Researcher: The target is a peptidase inhibitor of family I36 from Amycolatopsis: MRKLRWSHTVVATAAISFLWIGGTAQAAACAELGPDGYQTLKLGMTTQQAKATGEIVPYRGPDPGAGINPECGFYDLTDRPGRPGGLTVLVSPKLGVSYIEGYPGVRTPQGIGIGSTEEALRTAYPDWNPAEPGGQFVPVPENPNAFYEFNAGNGEVDHLGLRSVGQECIE

The starting nanobody, numbered sequentially along its chain, is: DVQLQESGGGLVQAGGSLRLSCAASGSTSNIYLMGWWRQAPGKEREFVARITRGGRTKLADSVKGRFTISIDSAENTLALQMNRLKPEDTAVYYCFALDRILYWGQGTQVTVSS

Predicted starting complex, target first:
């Protein structure tokens, strides 16, 4: 029988005055939309598993309309500024958590998020090609079962998402 | 498999404090996070708090500032310190652990009298 061991080094400040500066110093903390999820929320989690992370709350907005599958579960990230009313997490009845949308302040491990320049996006993700159908989706480094989605307008990223391969929740 | 055993529930007056404990045993090396849910009579289960292996915590808005979640690594024991208890905190409190699947304890009753 193995005993659960947790590190003594954990005196974590879970609610952070966000500090972010390049390198190791932080002026504002940024949340990361990583290769398999956001914080403790991971692609593939069931609804109950996702709720256990504390990262999601029920979506409290109008019906999402065309392009969103009504059979999916609709949720918002707990930490998104300006709650309620955002639809940032979709849960597929087949795949589990299958779509996670970033909000301002969330970045990929390559440092790209809403407000990044299109030039920075193209440098970090050279396969991003909005002129081609489907070119807004790029493979996630380190996770073949996911794509990042980027849209840009006026020379800046205005949309960041992480979605499972084969998900049917969002077009 | 993972087995979870809660303790520390009971009856307390409003404004008082309780400390819940949860011991985890079995195949615990892959546990990603542990935490607490609660269920009041006639209500759905409600997230209370969780802590990750790296020690990052999250608490429900309704308990922020009153509850603290921690792990006693010497005892491999998850704890929930509940201060300034209110009658609306009355519920069965369940310990949970998440790896590839979600494990639950049997629950411990907390009753806060007004």
């Amino acid at each position: 029988m193995r005993k659960l061991r947790w590190s003594h080094t954990v005196v974590a400040t879970a609610a952070i005055s966000f500090l972010w500066i390049g390198g190791t110093a932080q002026a504002a903390a940024c949340a990361e939309l990583g290769p398999d999820g956001y914080q403790t929320l991971k692609l593939g989690m069931t609804t109950q598993q996702a709720k256990a992370t504390g990262e999601i709350v029920p979506y409290r907005g109008p019906d999402p309309g065309a392009g969103i599958n009504p059979e999916c579960g609709f949720y918002d990230l707990t930490d998104r500024p300006g709650r309620p009313g955002g639809l940032t997490v979709l849960v597929s009845p087949k795949l589990g958590v299958s779509y996670i949308e970033g909000y301002p302040g969330v970045r990929t491990p390559q440092g790209i998020g809403i407000g990044s320049t299109e030039e920075a996006l193209r440098t970090a993700y050279p396969d991003w090609n909005p002129a081609e159908p489907g070119g807004q989706f790029v493979p996630v480094p380190e996770n073949p079962n996911a794509f990042y989605e980027f849209n840009a307008g006026n020379g800046e990223v205005d949309h960041l998402g992480l979605r499972s391969v084969g998900q049917e929740c969002i077009e | 498999d993972v087995q979870l055993q809660e303790s520390g529930g009971g009856l307390v007056q409003a404004g008082g404090s309780l400390r819940l404990s949860c011991a985890a045993s079995g195949s615990t090396s892959n546990i990603y996070l542990m935490g607490w849910w609660r269920q009041a009579p006639g209500k759905e289960r409600e997230f209370v708090a969780r802590i990750t292996r790296g020690g990052r915590t999250k608490l429900a808005d309704s308990v922020k500032g009153r509850f603290t979640i921690s792990i006693d690594s010497a005892e491999n024991t998850l704890a929930l310190q509940m201060n300034r208890l209110k009658p609306e905190d009355t519920a069965v409190y369940y310990c949970f652990a998440l790896d590839r699947i979600l494990y639950w304890g049997q629950g411990t009753q907390v009753t806060v009298s007004s």

Modeller: None of these binders has been made or tested, so every structure and binding effect is a prediction.

Researcher: Binder R50, in CDR2, hydrogen-bonds to target T40 and the T53 backbone, packs against T53 and forms a salt bridge with E55. Does R50->I favour binding or disfavour it?

Modeller: It strongly disfavours it in the prediction. No reliable pose emerges, probably because isoleucine's hydrocarbon side chain can supply neither the hydrogen bonds nor the charge. The starting design remains the current lead.

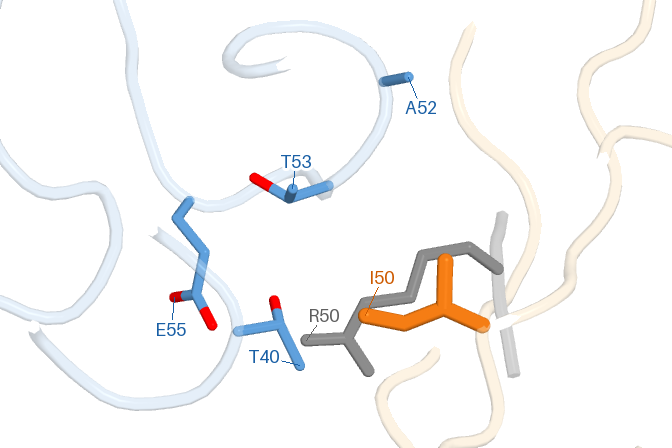
R50->I beside target T40, A52, T53 and E55, with the old side chain gray, the new one orange and target residues blue. These views use one predicted model apiece and draw its polar contacts as dashes; the text follows the consensus of the predictions, so the two can differ.

Researcher: Binder G26, in CDR1, has no consistent contact with the target. Would the G26->A variant bind less well than the current lead?

Modeller: No, it is predicted to bind better, and becomes the current lead. Alanine makes no lasting contact either, and the salt bridge from binder D61 to target R83 disappears, so the contacts don't explain the gain. Alanine may restrict the loop's flexibility.

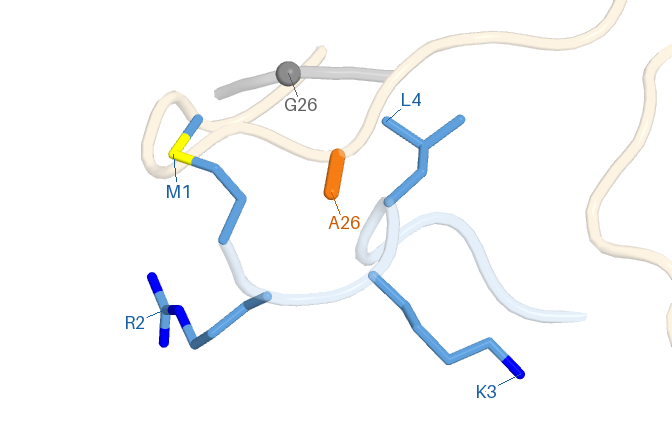
G26->A with target M1, R2, K3 and L4, the old binder overlaid on the new pose.

Researcher: Binder L102, in CDR3, rests against target Q48. Hypothetically, would L102->G make binding worse or better?

Modeller: Much worse, by the prediction, with no dependable pose. Glycine removes the side chain lying against the target's helix and loosens the backbone, and either could matter. We keep leucine.

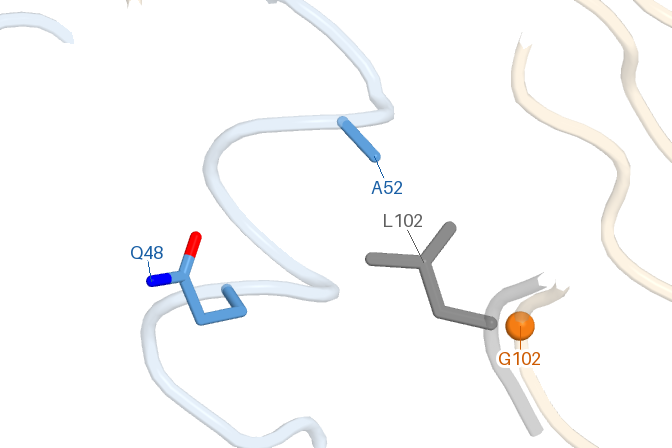
L102->G with target Q48 and A52, the variant overlaid on the earlier pose.

Researcher: Binder R50 still engages target T40, T53 and E55. Would R50->M be a gain or a loss?

Modeller: A predicted loss, so arginine stays. Methionine packs against target T40 but makes none of the polar contacts. New packing elsewhere, of binder F47, R53 and K58 against target T53, W6 and E55 respectively, doesn't compensate. Together with isoleucine, this suggests the site needs arginine's charged, hydrogen-bonding tip as well as a long side chain.

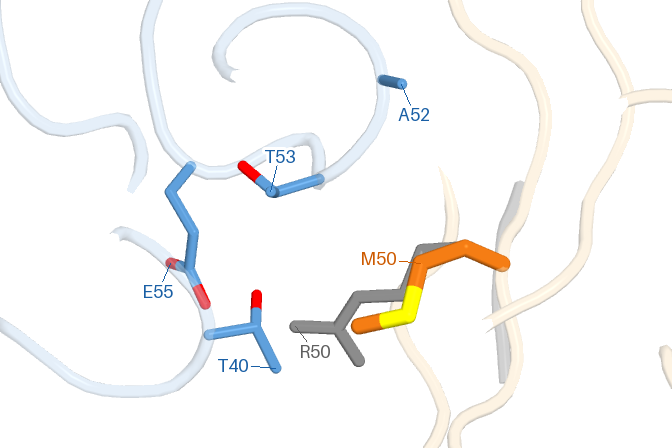
R50->M with target T40, A52, T53 and E55.

Researcher: Binder F96, in CDR3, sits against target A52. Does F96->Y impair binding?

Modeller: No, it improves predicted binding, and this variant is now the current lead. Tyrosine keeps the packing and adds a hydrogen bond to the backbone of target A52, although binder F47 loses touch with that residue. The likely benefit is that the ring stays while its new hydroxyl finds a polar partner.

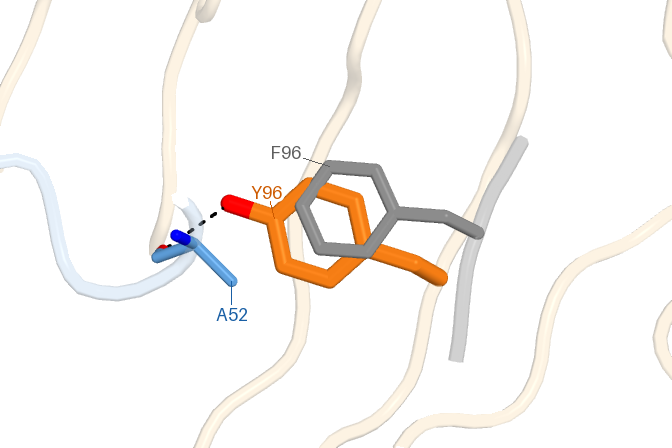
F96->Y with target A52.

Researcher: Binder T52, in CDR2, only grazes target T40. Does T52->E favour binding or disfavour it?

Modeller: Neither, it seems from the prediction. Glutamate packs against target T40, but the pose moves and binder W37 loses contact with target Q48. These effects may cancel, and the current lead keeps threonine.

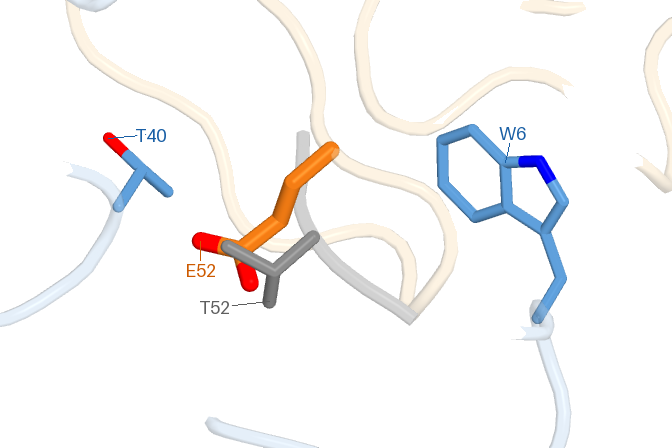
T52->E with target W6 and T40.

Researcher: In the current lead, binder L102 touches both Q48 and A52 of the target. Would the L102->T variant bind less well?

Modeller: Yes, it is expected to bind far less well, and no convincing pose is found. Threonine is shorter and more polar, so it probably cannot cover that patch of helix as leucine does. The change is dropped.

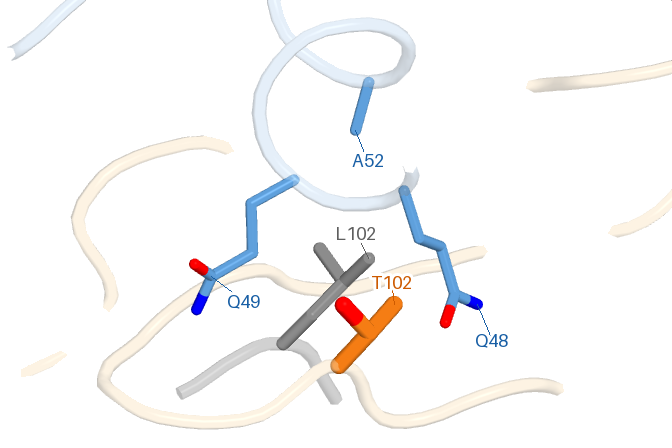
L102->T with target Q48, Q49 and A52.

Researcher: Binder R56, in CDR2, hydrogen-bonds to target Q39. Hypothetically, would R56->H make this a worse binder or a better one?

Modeller: Neither, as modelled, so R56 stays. Histidine holds no stable contact, the pose shifts and binder R50 stops packing against target T53. The bond to Q39 therefore seems dispensable: a hydrogen bond in a structure need not contribute much.

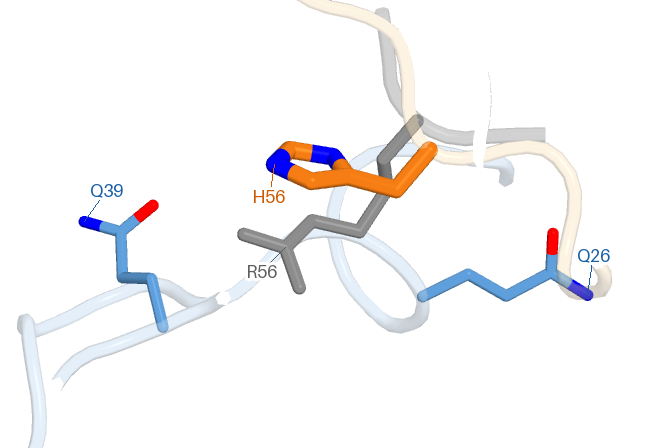
R56->H with target Q26 and Q39.

Researcher: With binder L102 lying against target Q48 and A52, would L102->E be a gain or a loss?

Modeller: A large predicted loss, with no trustworthy pose, so leucine stays. Glutamate has the length, but would put a charge against target A52's methyl group. Taken with glycine and threonine, that points to a need for hydrophobic bulk here.

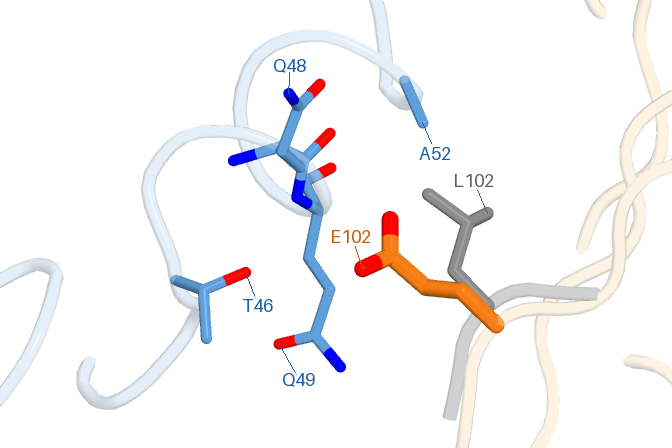
L102->E with target T46, Q48, Q49 and A52, the variant overlaid on the earlier pose.

Researcher: The binder's G54, in CDR2, makes no regular contact with the target. Does G54->D impair binding?

Modeller: No, binding is predicted to improve, and the change joins the current lead. The pose moves, yet aspartate has no persistent target contact, so the contacts leave this unexplained. An effect on the loop's shape or charge is possible.

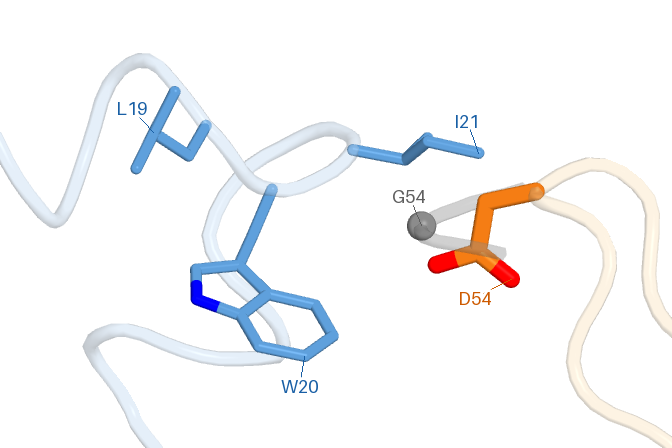
Binder G54->D with target L19, W20 and I21.

Researcher: Binder Y96 packs against target A52 and hydrogen-bonds to its backbone. Does Y96->I favour binding or disfavour it?

Modeller: It heavily disfavours it in the model, and tyrosine is retained. Isoleucine hardly reaches target A52, the hydrogen bond is gone and the pose changes. Phenylalanine packed there without a hydroxyl, so the ring's reach probably matters as well as the bond.

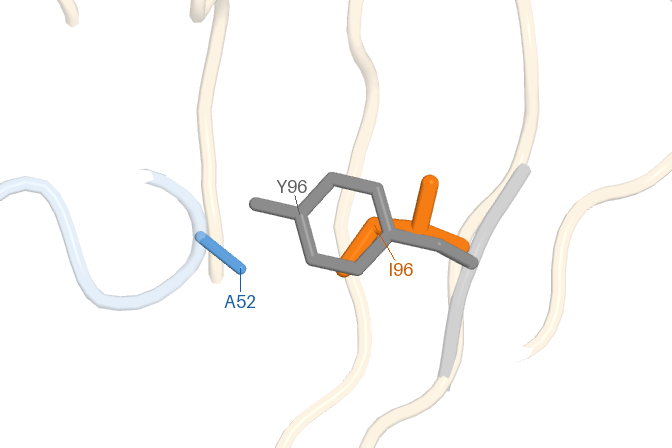
Y96->I with target A52.

Researcher: Binder L98, in CDR3, leans on target Q49. Would the L98->Y variant bind less well than the current lead?

Modeller: Yes, far less well, according to the prediction. Tyrosine touches both M45 and Q49 of the target, but the pose shifts and binder Y32 loses its packing against M45. The larger ring may displace a useful neighbour, so reaching more of the target needn't mean a better fit. L98 stays.

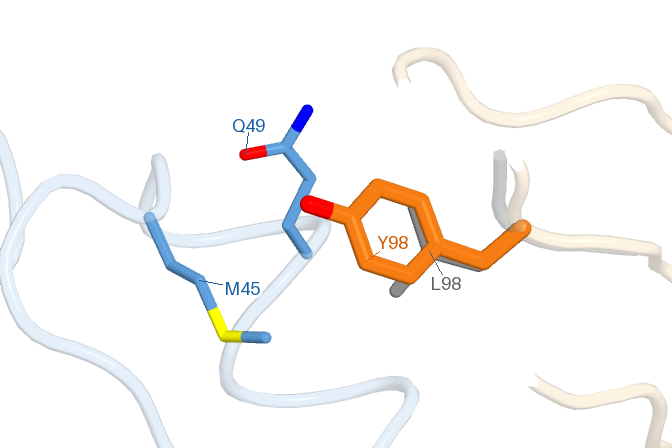
L98->Y with target M45 and Q49, the old binder overlaid on the new pose.

Researcher: Binder I101, in CDR3, just brushes target Q49. Hypothetically, would I101->V make binding worse or better?

Modeller: Neither better nor worse, as computed. The pose moves, but valine brushes target Q49 too. With so little contact, losing one carbon probably costs little. The current lead is unchanged.

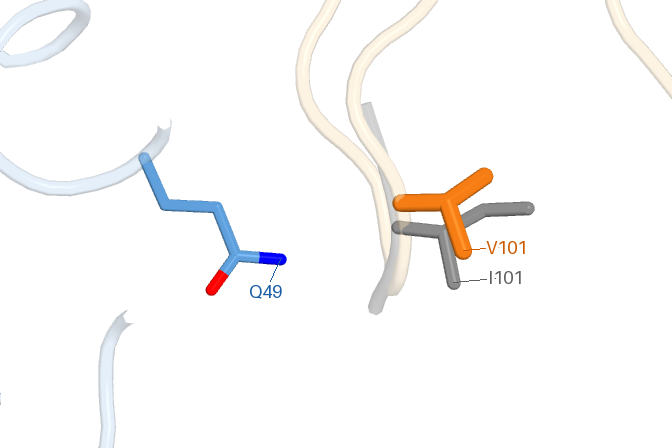
I101->V with target Q49.

Researcher: Binder L33, in CDR1, packs against target T53. Would L33->P be a gain or a loss?

Modeller: A large loss is predicted, and no pose can be assigned with confidence. Proline shortens the side chain, constrains the backbone and removes its amide hydrogen, so lost packing and a distorted loop are both plausible causes. We keep L33.

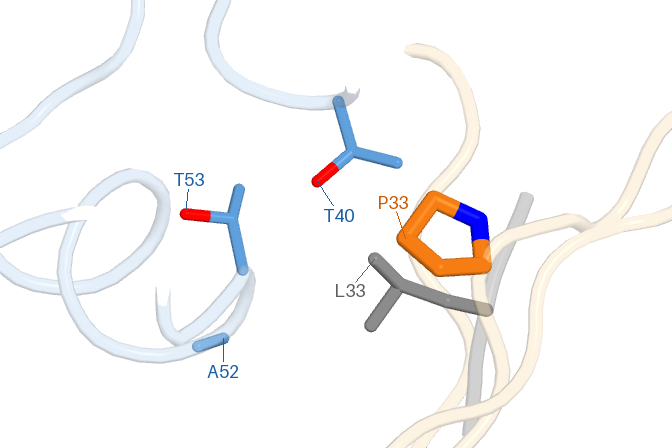
L33->P with target T40, A52 and T53.

Researcher: The backbone of binder R100, in CDR3, hydrogen-bonds to target Q49. Does R100->K impair binding?

Modeller: No, predicted binding is left intact. The pose shifts but the bond survives, presumably because lysine offers the same backbone and keeps the positive charge. With no clear gain, the current lead keeps arginine.

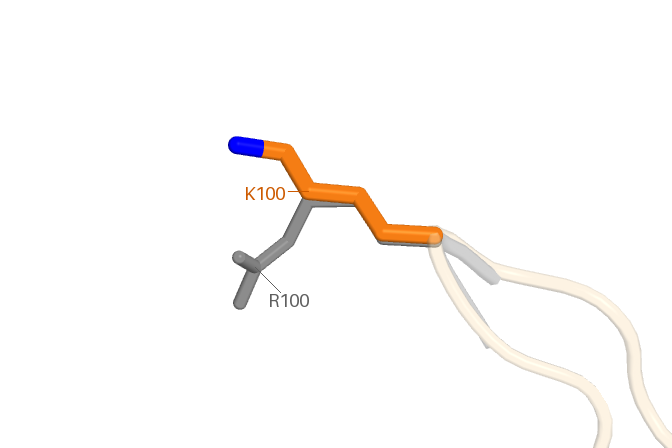
Close-up of R100->K, with no target residue near enough to be drawn.

Researcher: Which design comes out best overall?

Modeller: The one combining G26->A, F96->Y and G54->D. It is predicted to bind far better than the starting design, with moderate confidence in its interface. Its sequence is: DVQLQESGGGLVQAGGSLRLSCAASASTSNIYLMGWWRQAPGKEREFVARITRDGRTKLADSVKGRFTISIDSAENTLALQMNRLKPEDTAVYYCYALDRILYWGQGTQVTVSS

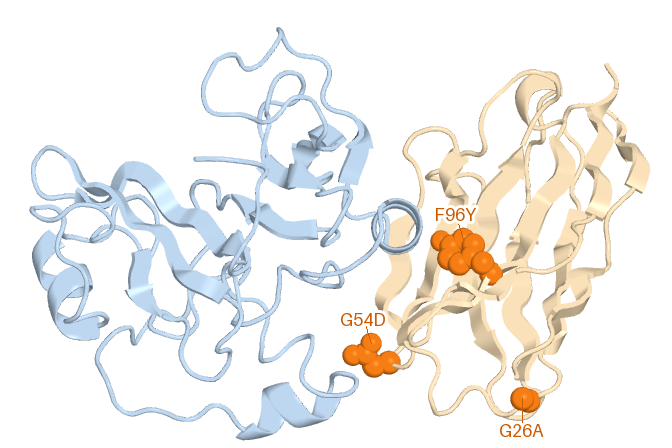
The final complex, with the target pale blue, the binder pale orange and side chains differing from the start as orange spheres.

Researcher: What does this target want from a binder?

Modeller: The predictions favour close packing on its helix at Q48, Q49, A52 and T53, flanked by polar contacts to its loops. On the binder, that means leucines at 33, 98 and 102, and tyrosine at 96, where the ring can pack and the hydroxyl can bond. Position 50 favours arginine, linking target T40, T53 and E55.

The final model also has binder Y32 against target T40, K42 and M45, framework W37 and F47 against target A52 and G54, and salt bridges from binder K58 to target E55 and D79 and from binder D61 to target R83. No variant changes those binder residues, so their importance is uncertain.

Binder A26 and D54 are favoured without steady contacts, while positions 52, 56, 100 and 101 each tolerate the one change tried. The predictions argue against hydrophobic replacements at binder position 50, small or polar residues at 102, isoleucine at 96, a bulky ring at 98 and proline at 33.